# Mutations in an antibody Fv directed at an NHE-RF2 chimera

The target was the human Na(+)/H(+) exchange regulatory cofactor NHE-RF2/lysophosphatidic acid receptor 2 chimeric protein.

Target sequence: MPRLCRLVRGEQGYGFHLHGEKGRRGQFIRRVEPGSPAEAAALRAGDRLVEVNGVNVEGETHHQVVQRIKAVEGQTRLLVVDQMDSTL

Starting Fv, numbered sequentially along each chain: VH: QVQLQQSGSELVRPGASVKLSCKASGYTFTGFNIHWVKQRPGQGLEWIGTIITSTGRTYYDEKFKNKATLTVDTSSSTAFMQLSSLTSEDSAVYFCTRVPLGGPDYPPEEYWGQGTLVTVSA VL: QAVVTQESALTTSPGETVTLTCRSSTGAITTYNFVNWVQEKPDHFFTGLIGDTSKRIPGVPARFSGSLIGHKAALTITGAQTEDESVYFCALEDGRYWVFGGGTKLTVL

All structures and binding effects described here were computed, and none should be taken as an experimental finding.

## 1. Light Thr31Asp and light Arg96Tyr

Predicted affinity following light Thr31Asp and Arg96Tyr turned out far lower than that of the starting design, which served as the baseline. In CDR-L1, the Thr31 backbone had hydrogen-bonded to target Arg30, while Arg96 in CDR-L3 had rested against target Pro34. The variant could not be placed reliably on the target, and this round could not separate the two mutations.

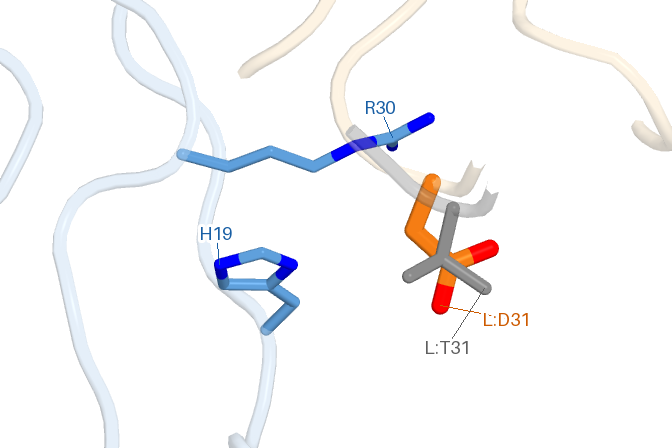
Light Thr31Asp near target His19 and Arg30, overlaid on the earlier design's pose, with the old side chain gray, the new one orange and target residues blue. Here and below, any dashes link polar atoms that lie close in one sampled model; the text goes by what most predictions agree on, which may be fewer bonds.

## 2. Light Arg96Tyr

Light Arg96Tyr was assessed alone, and its modelled binding was much weaker than the baseline's. The mutation replaced a flexible, positive side chain beside target Pro34 with a rigid, neutral ring. No dependable pose emerged to show why this mattered, but it could have accounted for the loss in round 1.

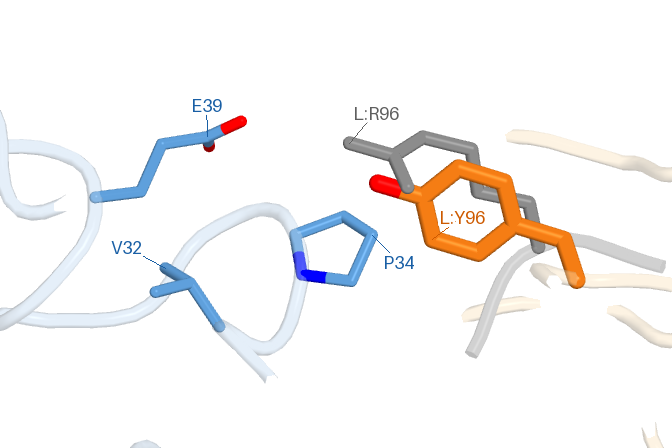
Light Arg96Tyr with target Val32, Pro34 and Glu39.

## 3. Light Thr31Lys and light Asp94Ser

Under light Thr31Lys and Asp94Ser, interaction with the target was predicted to be strongly disfavoured. Thr31 had bonded to target Arg30, and Asp94 in CDR-L3 had only grazed target Arg31. The pose was uncertain, but both mutations made the light chain more positive near these arginines, so poorer charge complementarity was a plausible cause.

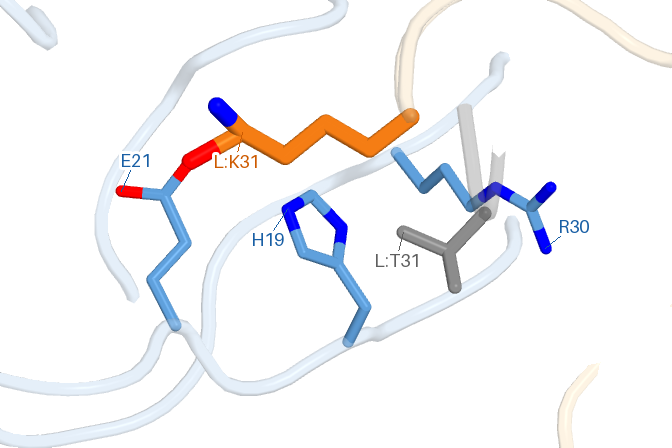
Light Thr31Lys with target His19, Glu21 and Arg30.

## 4. Light Thr31Asp

Computed affinity following light Thr31Asp alone was essentially unchanged, and the baseline stayed. Aspartate preserved the backbone hydrogen bond to target Arg30 and added contact with target His19. A backbone bond can survive a change of side chain, which probably explained the tolerance. The new carboxylate formed no salt bridge with Arg30.

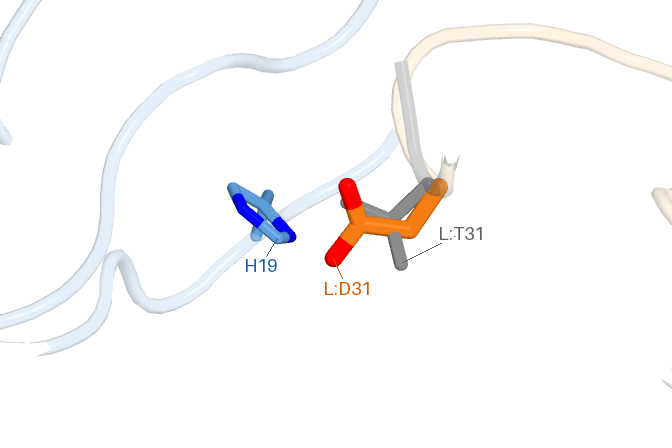
Light Thr31Asp beside target His19.

## 5. Light Asp94Ser

The light Asp94Ser variant had weaker predicted binding than the baseline. Although Asp94 had made only marginal contact with target Arg31, its replacement left the pose unresolved. The aspartate may have supplied longer-range attraction or supported the shape of CDR-L3. The loss was smaller than in round 3, suggesting that light Lys31 had added to that penalty.

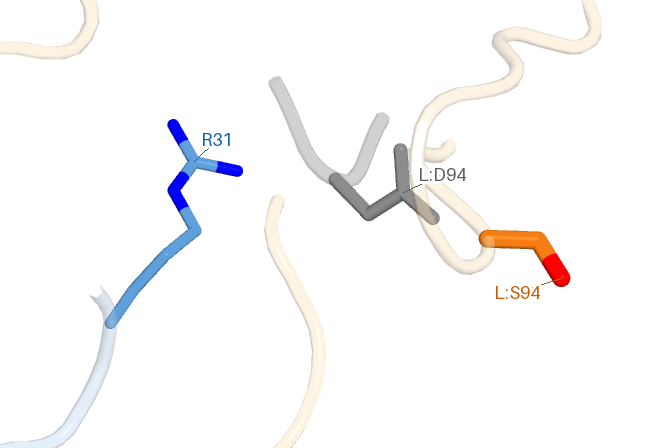
Light Asp94Ser near target Arg31, superimposed on the earlier design's pose.

## 6. Heavy Gly26Asp and heavy Asp105Leu

With heavy Gly26Asp and Asp105Leu, the modelled interaction was heavily disfavoured. Gly26 in CDR-H1 had no persistent target contact, whereas Asp105 in CDR-H3 had lain against target Arg9 and Tyr14 and formed a salt bridge with Arg9. Leucine could not supply that charge pairing, although replacing the flexible glycine might also have strained CDR-H1. Neither mutation was isolated, and no trustworthy pose was obtained.

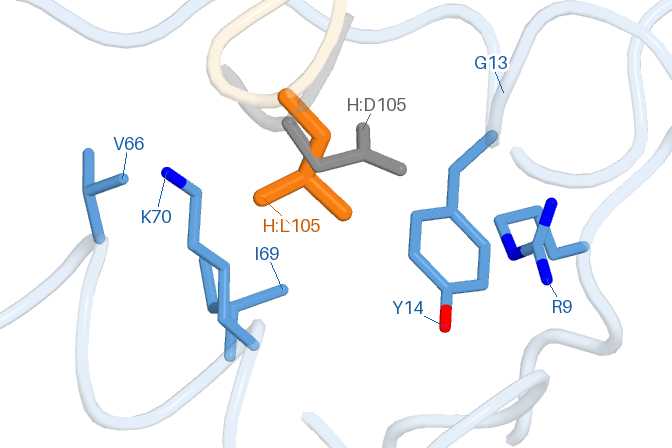
Heavy Asp105Leu among target Arg9, Tyr14, Val66, Ile69 and Lys70.

## 7. Heavy Gly26Ser and light Asp94Glu

Predicted affinity following heavy Gly26Ser and light Asp94Glu fell sharply. Gly26 had made no lasting contact, Asp94 had merely brushed target Arg31, and the variant's placement was uncertain. Glutamate retained the negative charge, so charge loss could not explain this result. Either loop may have depended on its original residue for shape.

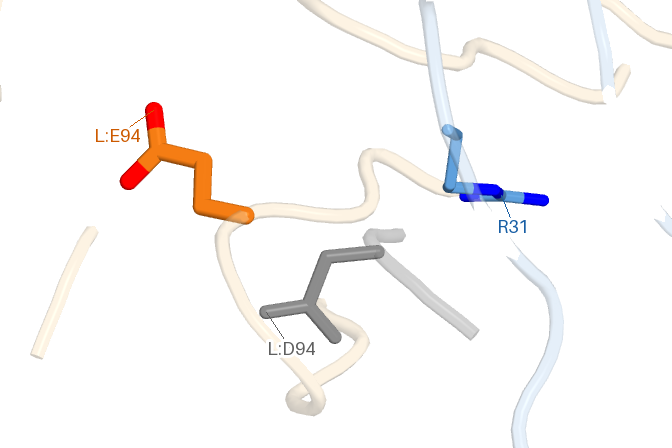
Light Asp94Glu near target Arg31, laid over the earlier design's pose.

## 8. Heavy Glu109Gln and light Thr31Lys

The variant carrying heavy Glu109Gln and light Thr31Lys had weaker computed binding than the baseline. Position 109 in CDR-H3 made no sustained target contact with either side chain. Lys31 kept the backbone bond to target Arg30 and added a hydrogen bond to the target Gly20 backbone.

Elsewhere, heavy Arg57 gained a salt bridge with target Glu39 and the heavy Leu101 backbone bonded to target His17, while light Glu93 lost its backbone bond to target Arg31. These contacts did not explain the decline. As in round 3, added positive charge was a possible cause.

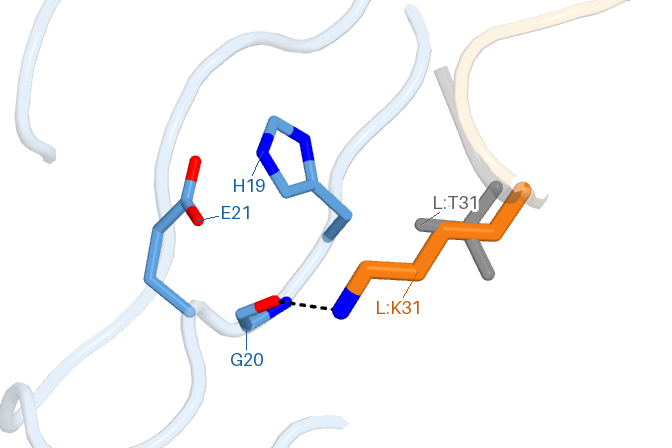
Light Thr31Lys with target His19, Gly20 and Glu21.

## 9. Heavy Leu101Pro

Under heavy Leu101Pro, the predicted interaction was severely disfavoured, and the pose was poorly defined. Leu101 in CDR-H3 had leaned against target Glu33. Proline shortens the side chain's reach, removes the backbone NH and restricts the main chain. Directly after heavy Pro100, it may have forced the loop into an unsuitable shape.

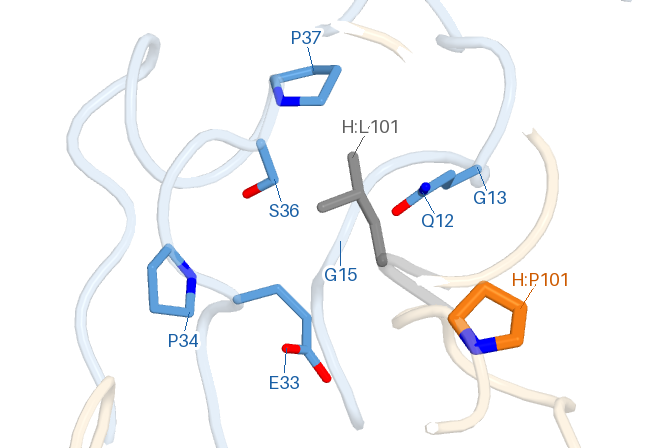
Heavy Leu101Pro near target Gln12, Gly13, Glu33 and Pro34.

## 10. Heavy Leu101Ile and heavy Tyr106Glu

Modelled affinity following heavy Leu101Ile and Tyr106Glu was about the same, so the starting design remained the baseline. Isoleucine maintained contact with target Glu33 and also reached target Ser36. Further along CDR-H3, Glu106 exchanged the tyrosine's contacts with target Gln12 and Gly13 for a salt bridge with target Arg9, while heavy Asp105 lost contact with target Tyr14. Gains and losses may have cancelled.

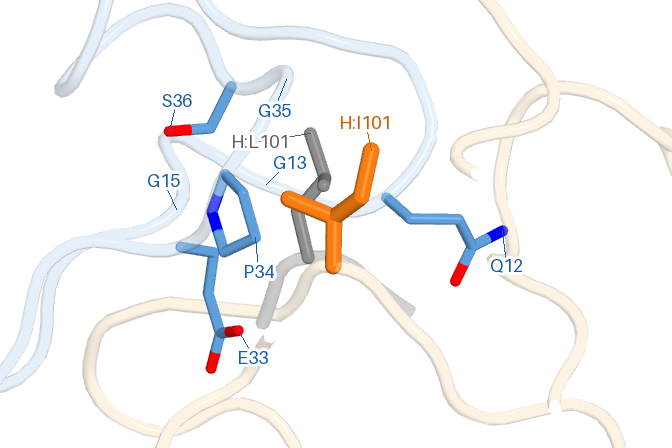
Heavy Leu101Ile near target Glu33, Pro34 and Ser36.

## 11. Heavy Pro100Asn and light Arg96Tyr

The variant combining heavy Pro100Asn and light Arg96Tyr had stronger predicted binding and became the baseline. Pro100 in CDR-H3 had scarcely reached target Gln12, whereas asparagine hydrogen-bonded to that residue's backbone. Tyr96 retained contact with target Pro34, added contact with target Arg31 and bonded to the target Val32 backbone.

Heavy Asn33 also gained a hydrogen bond to target Glu33, and heavy Tyr59 met target Pro34. The salt bridge from heavy Asp105 to target Arg9 was lost, as was the light Glu93 backbone bond to target Arg31.

Because Arg96Tyr alone had been strongly unfavourable, Asn100 appeared to provide a setting in which the tyrosine fitted, perhaps by relaxing CDR-H3. Pro100Asn was not tested alone, so its independent effect remained unknown.

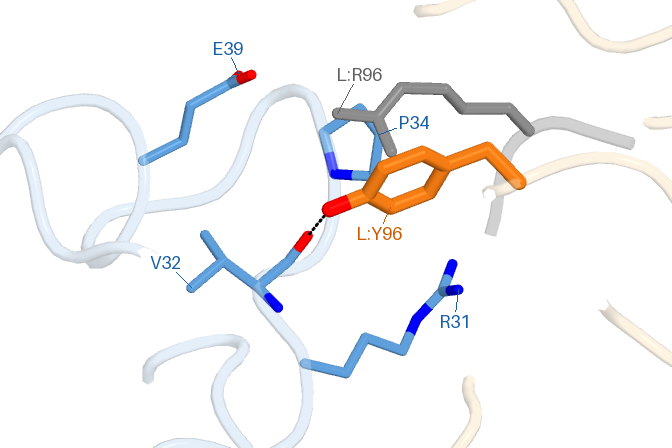
Light Arg96Tyr with target Arg31, Val32, Pro34 and Glu39.

## 12. Heavy Tyr106Arg

Under heavy Tyr106Arg, the computed interaction was favoured, and this variant became the baseline. Arginine preserved the tyrosine's contacts with target Gln12 and Gly13 and added a hydrogen bond to the target Glu11 backbone, although heavy Gly31 lost a backbone bond to Gln12. A long side chain ending in hydrogen-bond donors seemed well suited to lying along this target loop and reaching a carbonyl. Glutamate in round 10 had instead engaged target Arg9.

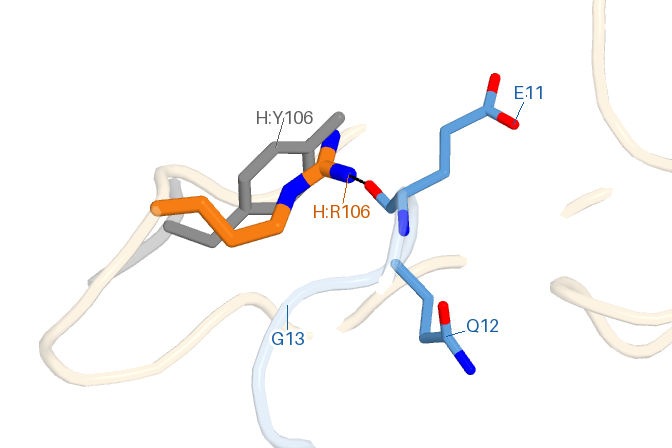
Heavy Tyr106Arg alongside target Glu11, Gln12 and Gly13.

## 13. Heavy Thr28Ile

Predicted affinity following heavy Thr28Ile was far below the baseline's. Thr28 in CDR-H1 had hydrogen-bonded to target Glu11 through both backbone and side chain. Isoleucine, also branched but lacking the hydroxyl, merely rested against the glutamate. Hydrogen bonds from heavy Asn33, Asn100 and Leu101 to target Glu33, Gln12 and His17, respectively, also disappeared. Thr28 therefore appeared to anchor the wider heavy-chain interface.

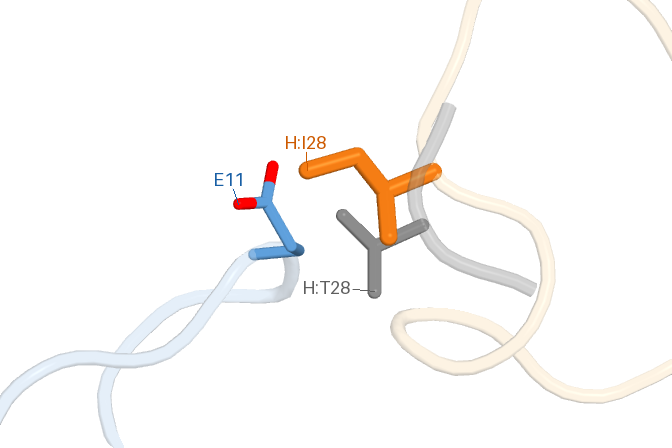
Heavy Thr28Ile beside target Glu11.

## 14. Heavy Phe32Gly and light Tyr96Asn

The heavy Phe32Gly and light Tyr96Asn variant had much weaker modelled binding than the baseline. Phe32 in CDR-H1 had covered target Glu11 and Gln12, while glycine only skimmed Gln12. Asn96 stayed against target Pro34 and hydrogen-bonded to target Arg31, but lost the bond to target Val32.

Heavy Thr28 lost its backbone bond to Glu11, and heavy Asn33 lost its bonds to target Glu33 and Pro34. New packing by heavy Thr28 and Leu101 evidently did not compensate. Removing either aromatic ring could have loosened the interface.

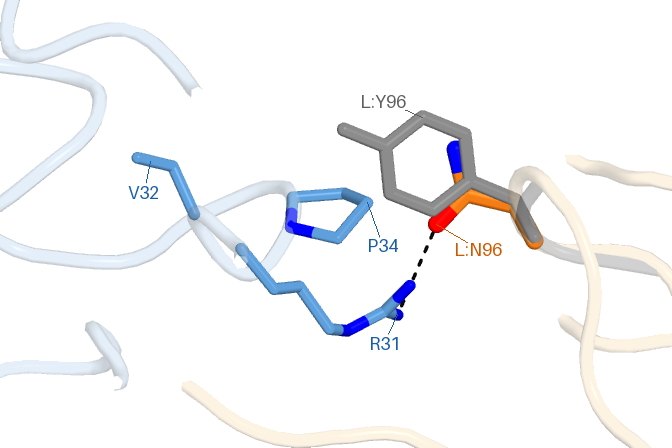
Light Tyr96Asn with target Arg31, Val32 and Pro34.

## 15. Light Phe34Tyr

With light Phe34Tyr, the predicted interaction was disfavoured relative to the baseline. Both rings at this CDR-L1 position sat against target His17, Arg30 and Arg31, and the added hydroxyl found no hydrogen-bond partner on the target. Light Asn33 gained a backbone bond to Arg30, but heavy Asn33 lost its bond to target Glu33. An unpaired polar group in a close-fitting site may have carried a cost.

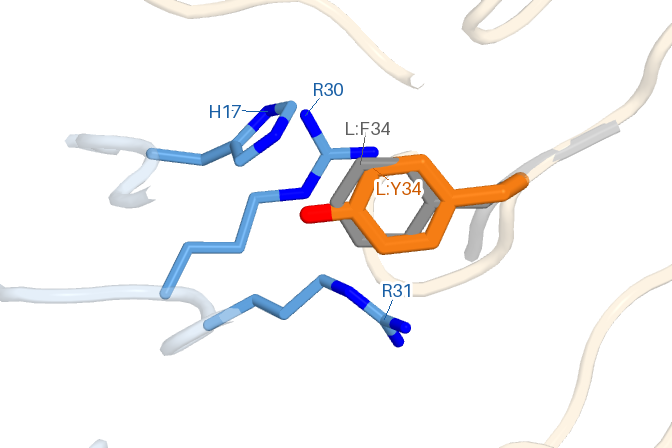
Light Phe34Tyr with target His17, Arg30 and Arg31.

## 16. Heavy Tyr59Ile and light Thr31Asp

Computed affinity following heavy Tyr59Ile and light Thr31Asp was higher, and both mutations entered the baseline. Tyr59 in CDR-H2 had by then only lightly touched target Pro34, and isoleucine made no stable target contact. Asp31 kept the backbone bond to target Arg30, and neighbouring light Tyr32 gained contact with that arginine. Thr31Asp had been neutral in round 4, but in a different background, so the improvement could not be assigned to either mutation.

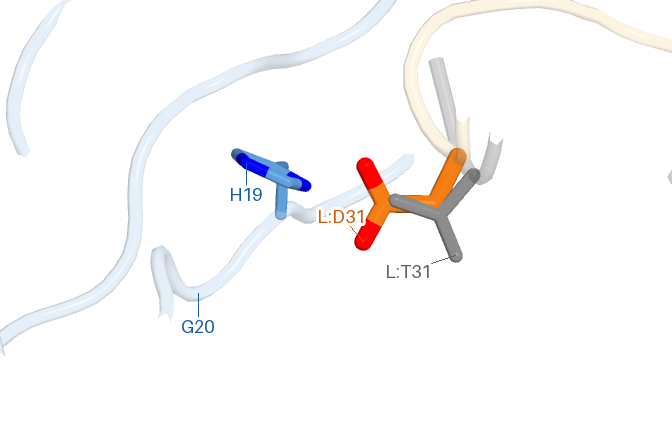
Light Thr31Asp near target His19 and Gly20.

## Final design and target preferences

The round 16 design was the best overall, with a confidently modelled interface and far stronger predicted binding than the start. It carried heavy Tyr59Ile, Pro100Asn and Tyr106Arg, with light Thr31Asp and Arg96Tyr.

Final sequence: VH: QVQLQQSGSELVRPGASVKLSCKASGYTFTGFNIHWVKQRPGQGLEWIGTIITSTGRTIYDEKFKNKATLTVDTSSSTAFMQLSSLTSEDSAVYFCTRVNLGGPDRPPEEYWGQGTLVTVSA VL: QAVVTQESALTTSPGETVTLTCRSSTGAITDYNFVNWVQEKPDHFFTGLIGDTSKRIPGVPARFSGSLIGHKAALTITGAQTEDESVYFCALEDGYYWVFGGGTKLTVL

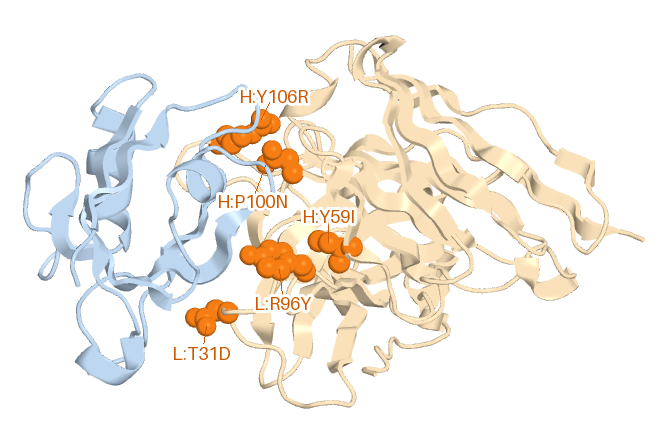
The whole final complex, with the target pale blue, the binder pale orange and side chains that differ from the start as orange spheres.

Along the target loop from Arg9 to Tyr14, the predictions favoured hydrogen-bonding side chains at heavy Thr28, Asn100 and Arg106, accompanied by the heavy Phe32 ring and Asp105. At the target strand bearing Arg30 and Arg31, they favoured a neutral or acidic light-chain surface, with Asp52 and Glu93 forming salt bridges and Phe34 providing a nonpolar ring. Light Tyr96 suited target Arg31 to Pro34 when paired with heavy Asn100.

Other contacts in the final model came from positions that were never varied. Heavy Pro104 made hydrophobic contact with target Phe16, Val66 and Ile69, heavy Asn33 and Ile52 engaged target Pro34, and heavy Arg57 paired with target Glu39.

The predictions argued against isoleucine at heavy 28, proline at heavy 101, tyrosine at light 34, serine at light 94, and tyrosine at light 96 while heavy Pro100 remained. With less certainty, since these changes were tested only in pairs, they also favoured avoiding lysine at light 31 and retaining heavy Gly26, Phe32 and Asp105.